Interviewer: Which residue stands out at this site?

Designer: An aspartate on a target helix, met by two loops of an antibody Fv. The target is an ATP-binding protein from Actinomycetes, possibly just one domain of it. All structures and binding changes here are computational predictions, not observations.

Interviewer: The target sequence is: MEIRIGITNTGRELSFETDEAAADVKKSVASALDSGATHVTFTDNKGNAFIVPTTGLAYVEIGTEESRRVGFVA

The starting antibody is: VH: EVQLVESGGGLVQPGGSLKLSCAASGFTLSNDTINWVRQAPGKGLEWVARIYNRILSYDTYYADSVKDRFTISRDDSKNTAYLQMNNLKTEDTAVYYCARIYPNSGKKETYWGQGTLVTVSS VL: QTVVTQEPSLTVSPGGTVTLTCGSSTGAVTGGNYPNWVQQKPGQAPRGLIGSTNTRLSGTPARFSGSLLGGKAALTLSGVQPEDEAEYYCLLAHSSYIVFGGGTKLTVL

Predicted complex (target, then binder):
Amino acid sequence: MEIRIGITNTGRELSFETDEAAADVKKSVASALDSGATHVTFTDNKGNAFIVPTTGLAYVEIGTEESRRVGFVA
Amino acid sequence: EVQLVESGGGLVQPGGSLKLSCAASGFTLSNDTINWVRQAPGKGLEWVARIYNRILSYDTYYADSVKDRFTISRDDSKNTAYLQMNNLKTEDTAVYYCARIYPNSGKKETYWGQGTLVTVSS
Amino acid sequence: QTVVTQEPSLTVSPGGTVTLTCGSSTGAVTGGNYPNWVQQKPGQAPRGLIGSTNTRLSGTPARFSGSLLGGKAALTLSGVQPEDEAEYYCLLAHSSYIVFGGGTKLTVL
Repeated sequence: MEIRIGITNTGRELSFETDEAAADVKKSVASALDSGATHVTFTDNKGNAFIVPTTGLAYVEIGTEESRRVGFVA
Repeated sequence: EVQLVESGGGLVQPGGSLKLSCAASGFTLSNDTINWVRQAPGKGLEWVARIYNRILSYDTYYADSVKDRFTISRDDSKNTAYLQMNNLKTEDTAVYYCARIYPNSGKKETYWGQGTLVTVSS
Repeated sequence: QTVVTQEPSLTVSPGGTVTLTCGSSTGAVTGGNYPNWVQQKPGQAPRGLIGSTNTRLSGTPARFSGSLLGGKAALTLSGVQPEDEAEYYCLLAHSSYIVFGGGTKLTVL
């Protein structure tokens, strides 16, 4: 599952793959917000950590990446 | 000084509508989750609604007692949150507080406004 | 439909100790319910005292302590002062929802 993170003031987006369920990622972000955390940490399926200041987050998109379509043009 | 100031309260007949505002000053509301909490005369506190900030796409949650009648919203460019109340009933009579509450935190300051009175009466 | 239950009223002498409790209709209260305690004096807006079970918010006197006790959240006041006369609400949080208890009116006399 792909997670996309918008960064404030730049229009930049971080993206990575996770093995977590979408509902669990949303719950984790909500819990961080409900605690007033200054940073949110995301971990990809390779063990990399992405530590993002809460003030630097524009959005967290938790969703299904569409399958890559491979077609043959006649 | 950090302040939350509610406005828009008043007298309305049952079935009517009212829109409350919560203006923040001394801090930037766009970083916070905002709640509405009400207190009927002589009664306890009742949580009404909350709205997350842009990080969770302004996701909203409502108490069952107001679901489908009330709509919480925010305009971060105006540093203001709102509560649209439709199909008001006499049991909605209360002082309505705007509050910044971090329920999972023991360290983050909570802020409460002074409240605005809504009276639903014939 | 969760109902959060508190003692309606309690009385304590100045300098005494009192414990307020906060129970849930859905089962034992745990840290995963994030009990918070809020004080409200007559004619005033509410004020947060304790967050996340046992952590004093800024400006909360040390005589206030939060805990879990017997499947309930508890607020203990040790060395109660006359200015502690107020209503005390607990709240429980679950899945982005908040439920307040009915409040406890604490009388100091």

How do they meet?

Designer: Numbering runs sequentially along each chain, and heavy or light marks the antibody's residues. Target Asp34 forms a salt bridge with heavy Arg50 and a hydrogen bond with heavy Tyr52. Further along CDR-H2, heavy Ile55 and Leu56 lie against target Leu33 and its neighbours, while heavy Asp59 pairs with target Lys26. CDR-H3 covers the end of the helix, from target Asp34 to Gly36. Each round starts from the template, the best design so far.

Interviewer: What happens with heavy Ile55Phe + Ser105Arg?

Designer: The pair is predicted to weaken binding. In the template, heavy Ile55 rests against target Leu33, Thr54 and Leu57 and shares a backbone hydrogen bond with Val60. Heavy Ser105 bonds to the backbone of target Ser35. Both replacements are bulkier, but the variant has no reliable pose, and neither can be blamed alone.

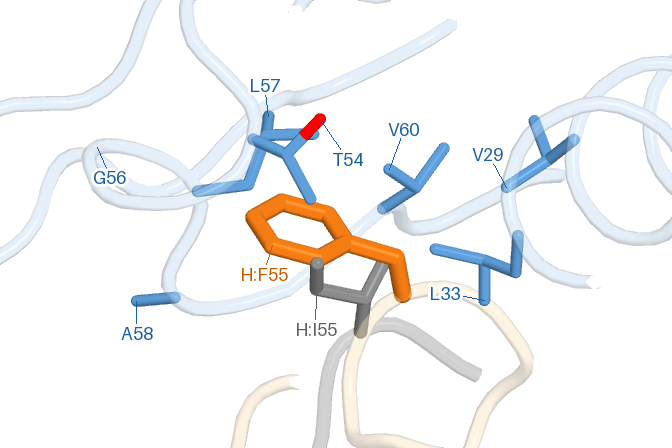
Heavy Ile55Phe is overlaid on the template's pose, with the old side chain gray, the new one orange, and target residues including Leu33, Leu57 and Val60 blue. Only one of the repeated predictions is pictured each time, with dashes for its possible hydrogen bonds; the text counts only contacts that most of the models share.

Interviewer: And heavy Arg54Lys, in CDR-H2?

Designer: Predicted binding is about unchanged, so the template stays. The arginine hydrogen-bonds to the backbone of target Leu57 and touches Ala58. Lysine is also long and positive, which may make it an adequate substitute, though its contacts are uncertain.

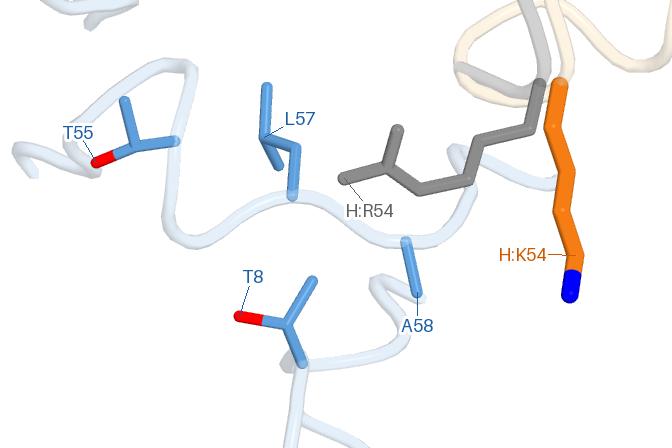
Heavy Arg54Lys is shown near target Thr55, Leu57 and Ala58.

Interviewer: How does heavy Ile55Tyr + light Tyr34Asn fare?

Designer: It is inferior by the score. Light Tyr34, in CDR-L1, has no steady target contact in this template. Heavy Ile55 lies against target leucines, where a larger ring with a polar tip might fit poorly. Without a dependable pose or separate variants, that remains a guess.

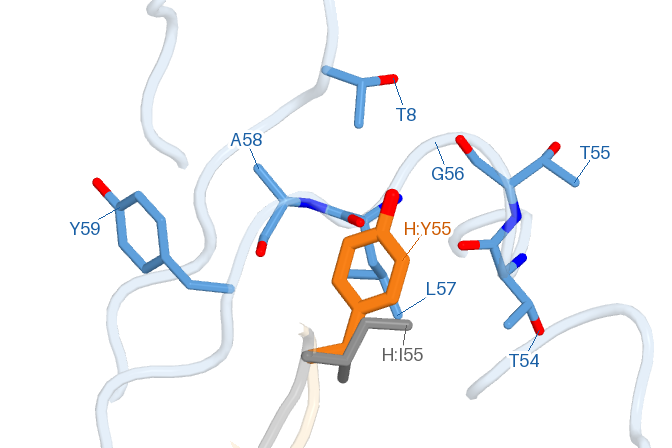
Heavy Ile55Tyr is laid onto the template's pose beside target Thr54, Leu57 and Tyr59.

Interviewer: What about heavy Pro103Glu, in CDR-H3?

Designer: Binding is predicted to weaken. The proline sits against target Asp34. The variant cannot be placed with confidence, but glutamate would plausibly bring one negative charge up to another while removing proline's restraint on the loop.

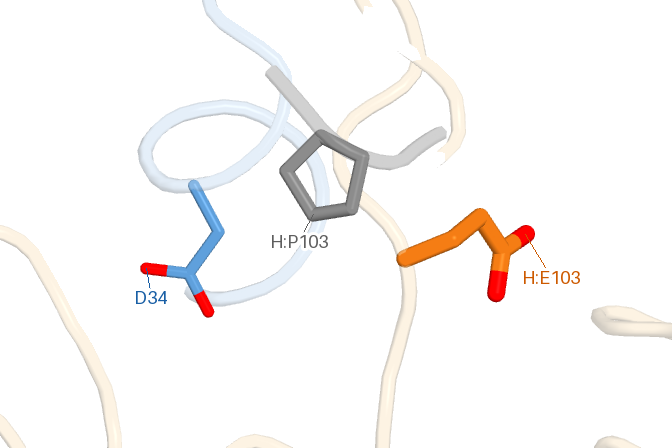
Heavy Pro103Glu appears beside target Asp34.

Interviewer: And heavy Arg50Pro?

Designer: By the score, it is inferior to the template. Proline cannot replace the arginine's salt bridge to target Asp34, and it may also distort the start of CDR-H2. No trustworthy pose emerges to separate those effects.

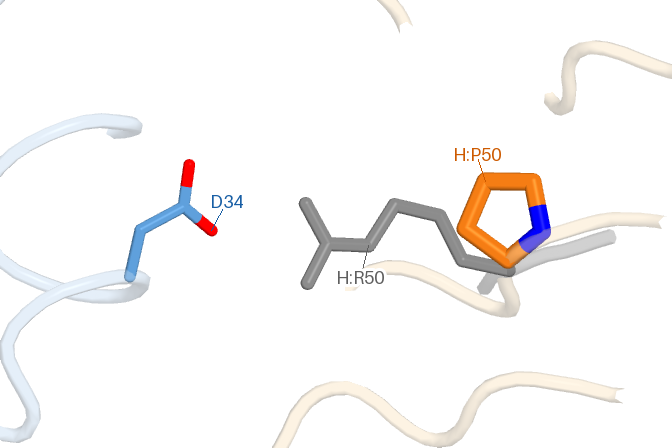
Heavy Arg50Pro is superimposed on the template's pose next to target Asp34.

Interviewer: What does heavy Ile55Trp do?

Designer: It is predicted to weaken binding, and this time position 55 changes alone. Tryptophan is hydrophobic, so greasiness seems insufficient for the patch around target Leu33 and Leu57. Its broad rings may not fit where isoleucine does, although their placement is unresolved.

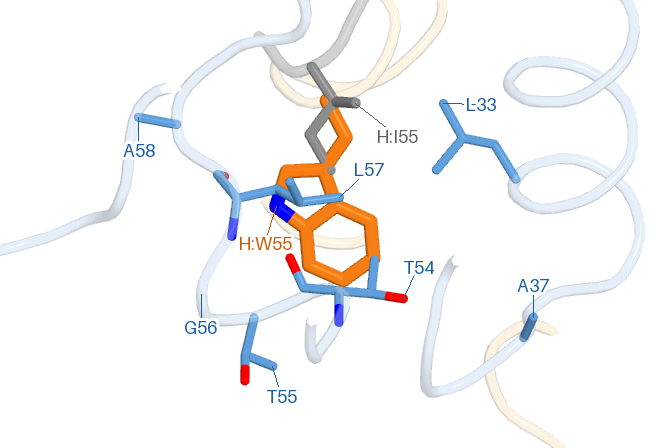
Heavy Ile55Trp is set on the template's pose among target Leu33, Thr54 and Leu57.

Interviewer: How about heavy Tyr102Phe, in CDR-H3?

Designer: This mutation is predicted to strengthen binding, and it enters the template. Tyrosine contacts target Asp34, Ser35 and Gly36. Phenylalanine, lacking the hydroxyl, keeps only Asp34, and the pose shifts. Light Tyr34 now touches and hydrogen-bonds to target Ser31. Heavy Arg54 trades target Leu57 and Ala58 for Tyr59, and heavy Tyr52 stops packing against target Asp34 but keeps its hydrogen bond. The benefit may come from this reseating, which brings in the light chain.

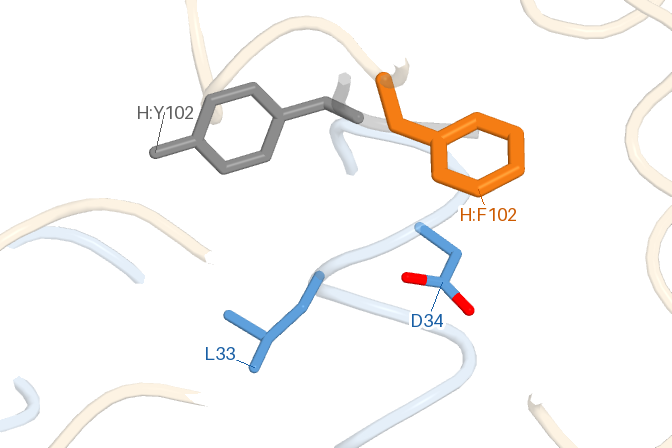
Heavy Tyr102Phe is shown by target Leu33 and Asp34, with the old binder laid onto the new pose.

Interviewer: What comes of heavy Tyr52Trp?

Designer: The variant is inferior by the score. Here the tyrosine ring lies on target Ala30 and Leu33, with a hydrogen bond to Asp34. Tryptophan probably cannot serve both roles in the same geometry, though there is no firm pose to confirm it.

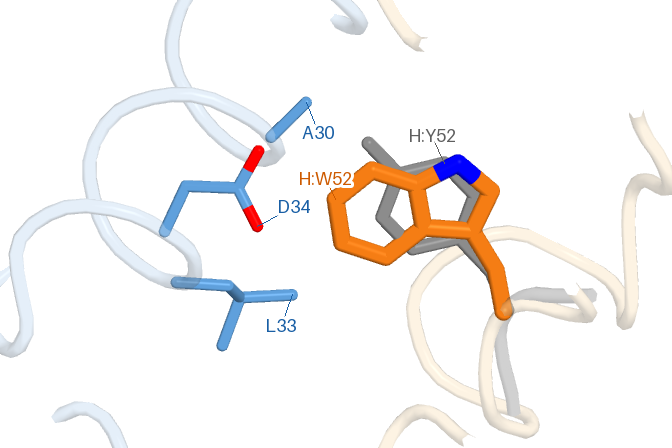
Heavy Tyr52Trp appears with target Ala30, Leu33 and Asp34.

Interviewer: And light Tyr34His?

Designer: It is superior by the score and is carried forward. Both side chains hydrogen-bond to target Ser31 and lie against Ser31, Asp34 and Ser35. A smaller polar ring may suit this polar face of the helix, but the unchanged contacts do not explain the gain.

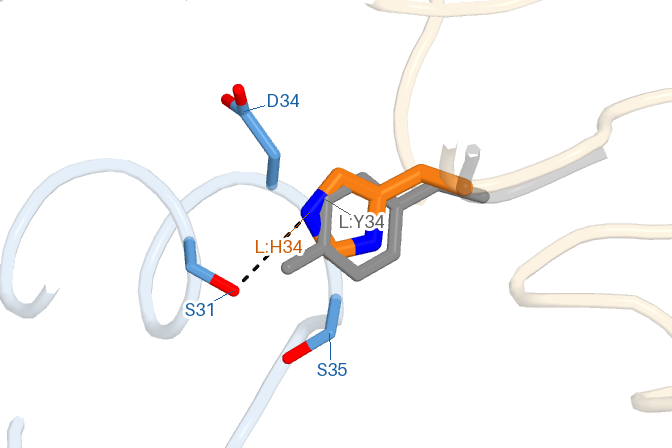
Light Tyr34His faces target Ser31, Asp34 and Ser35.

Interviewer: What is the result of heavy Phe102Tyr + Ser105Tyr?

Designer: Together they are predicted to weaken binding greatly. Heavy position 102 still contacts target Asp34. Heavy Ser105 rests on target Gly36 in this template, whereas its larger replacement only grazes Gly36 and Thr55. The added bulk buys little contact, but this round cannot divide the loss between the mutations.

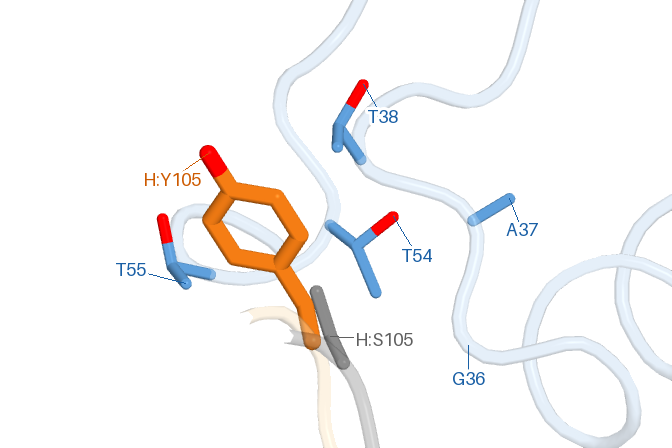
Heavy Ser105Tyr is shown near target Gly36, Thr54 and Thr55.

Interviewer: How does heavy Ile55Phe do by itself?

Designer: It is far inferior by the score. Isoleucine nestles against target Leu33 and Leu57 and holds the backbone bond to Val60, while the variant finds no convincing pose. As with tryptophan, a ring seems a poor shape for this spot.

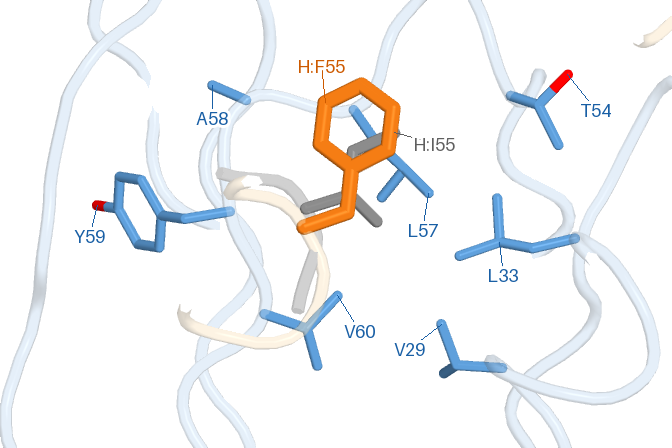
Heavy Ile55Phe appears among target Leu33, Leu57 and Val60.

Interviewer: And heavy Asn53Ser + Ile101Leu?

Designer: The pair is predicted to strengthen binding, so both join the template. Neither position, in CDR-H2 and CDR-H3 respectively, touches the target steadily before or after, so contacts offer no explanation. They adjoin heavy Tyr52 and Phe102 and might adjust how those rings are presented. Neither earns the credit alone.

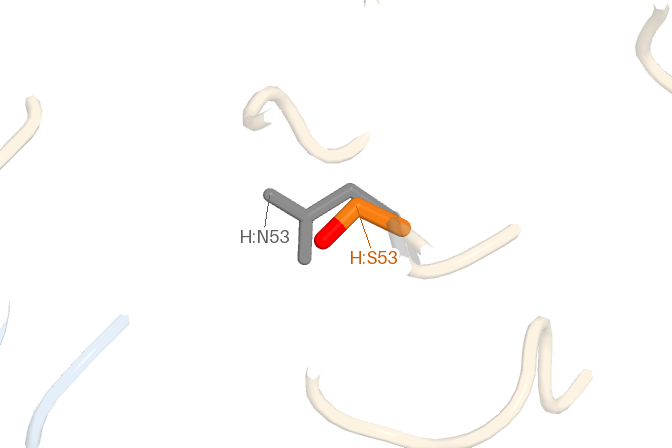
Heavy Asn53Ser is shown with no target residue close enough to draw.

Interviewer: What about heavy Asn104Gln?

Designer: It is about level by the score and is not kept. In this template the asparagine only brushes target Gly36. The longer glutamine brushes Leu33 too, and heavy Gly106 gains a backbone hydrogen bond with target Gly36. An extra modelled bond need not mean a net gain.

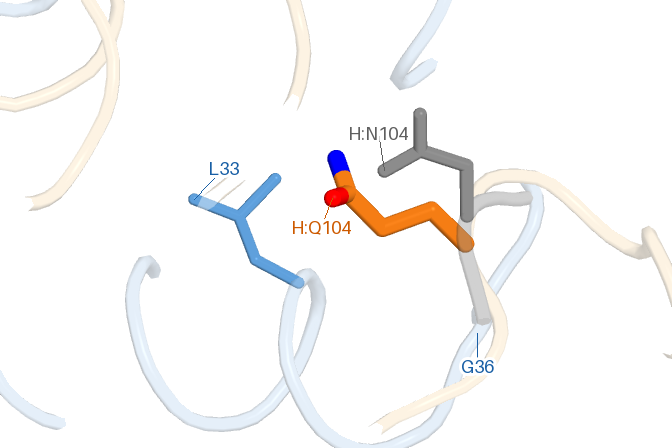
Heavy Asn104Gln lies near target Leu33 and Gly36.

Interviewer: What does heavy Phe102Tyr do alone?

Designer: Restoring the hydroxyl is predicted to weaken binding sharply. The ring still meets target Asp34, but the pose shifts and heavy Tyr52 loses its hydrogen bond to that aspartate. The starting design accommodates both the hydroxyl and that bond, so the hydroxyl probably acts through the overall seating.

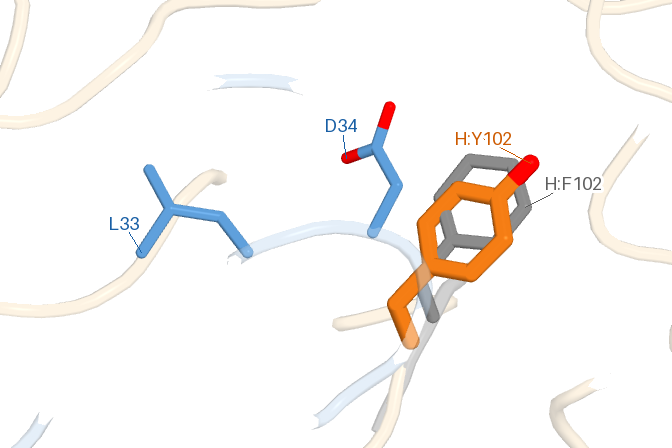
Heavy Phe102Tyr is drawn beside target Leu33 and Asp34.

Interviewer: And heavy Ile55Ser?

Designer: By the score it is far inferior, and its pose is uncertain. Small, polar serine would presumably leave target Leu33 and Leu57 without the hydrophobic cover isoleucine gives. Excess bulk therefore cannot be the only problem at this position.

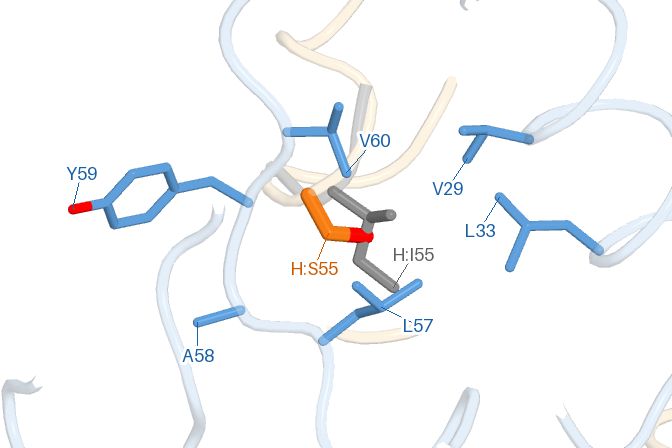
Heavy Ile55Ser is overlaid on the template's pose near target Leu33, Leu57 and Val60.

Interviewer: How does light Ser52Phe, in CDR-L2, turn out?

Designer: Binding is predicted to weaken greatly. In the template, this serine hydrogen-bonds to the backbone of target Ser35. Phenylalanine has no hydroxyl to offer and may crowd the end of the helix, though the variant yields no reliable arrangement.

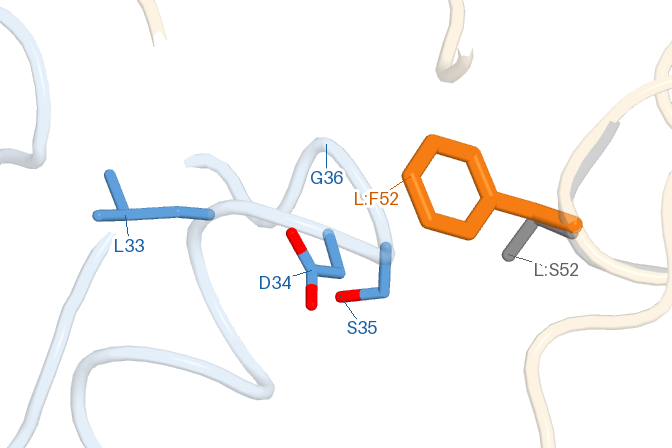
Light Ser52Phe is placed on the template's pose beside target Asp34, Ser35 and Gly36.

Interviewer: What about heavy Ile55Leu?

Designer: It is far inferior by the score, although the two residues are isomers. Leucine keeps target Leu33, Leu57 and the backbone bond to Val60, and even adds Val29 and Tyr59. However, heavy Tyr52 loses its hydrogen bond to target Asp34. Moving the side chain's branch point may nudge the loop, gaining local contact at a neighbour's expense.

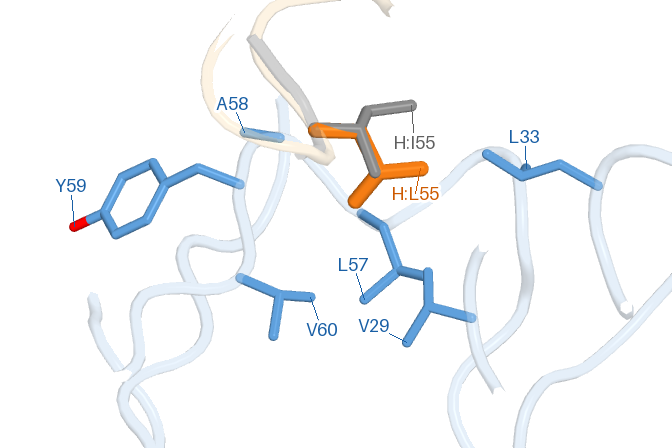
Heavy Ile55Leu sits among target Val29, Leu33, Leu57, Tyr59 and Val60.

Interviewer: And heavy Arg50Leu + Phe102Trp?

Designer: That combination is predicted to weaken binding severely. Both original residues meet target Asp34, arginine through its charge and phenylalanine through packing. Leucine cannot form the salt bridge, and tryptophan may be too large, but the pose is unresolved and their effects cannot be separated.

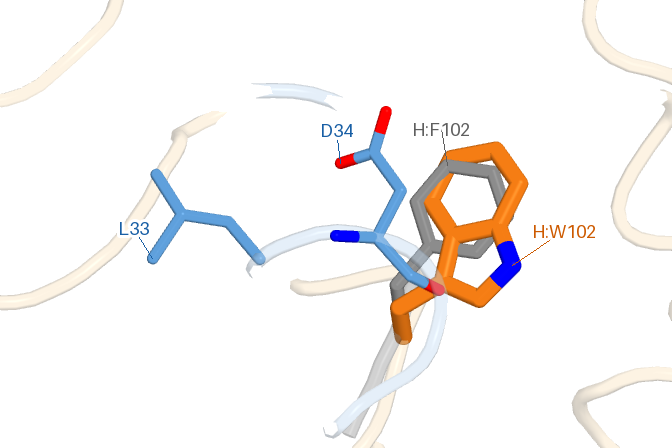
Heavy Phe102Trp is laid onto the template's pose by target Leu33 and Asp34.

Interviewer: Which design comes out best overall?

Designer: The one carrying heavy Asn53Ser + Ile101Leu + Tyr102Phe and light Tyr34His. It is far superior to the start by the score, and its interface is predicted with moderate confidence.

Its sequence is: VH: EVQLVESGGGLVQPGGSLKLSCAASGFTLSNDTINWVRQAPGKGLEWVARIYSRILSYDTYYADSVKDRFTISRDDSKNTAYLQMNNLKTEDTAVYYCARLFPNSGKKETYWGQGTLVTVSS VL: QTVVTQEPSLTVSPGGTVTLTCGSSTGAVTGGNHPNWVQQKPGQAPRGLIGSTNTRLSGTPARFSGSLLGGKAALTLSGVQPEDEAEYYCLLAHSSYIVFGGGTKLTVL

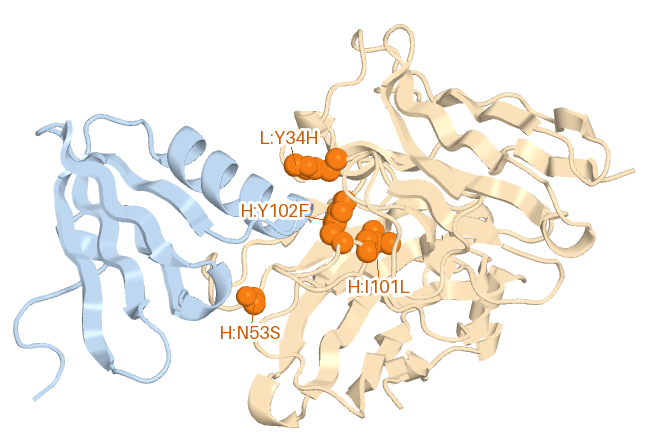
The whole final complex shows the target in pale blue, the binder in pale orange, and side chains that differ from the start as orange spheres.

Interviewer: So what does this target want from a binder?

Designer: The predictions favor surrounding target Asp34 with a positive charge from heavy Arg50, a hydrogen bond from heavy Tyr52, and a ring without a hydroxyl at heavy 102. The hydrophobic patch at target Leu33 and Leu57 favors isoleucine at heavy 55, with its backbone bonded to target Val60. Shape seems to matter there, since aromatic residues, serine and even leucine all fall short.

Around target Ser31 and Ser35, the predictions favor modestly sized polar side chains: histidine at light 34 and serine at light 52. Heavy Leu56 covers target Val29, Ala30 and Leu33, heavy Asp59 pairs with target Lys26, and heavy Ser105 ends up hydrogen-bonded to target Thr54, though no round isolates their contributions. Heavy Ser53 and Leu101 are favored as a pair without steady contact, while heavy 54 and 104 each tolerate a conservative swap.

The things to avoid, by these predictions, are glutamate in place of heavy Pro103, larger rings at heavy 52, bulk at light 52, and mutations that cost target Asp34 its salt bridge or its hydrogen bond from heavy Tyr52.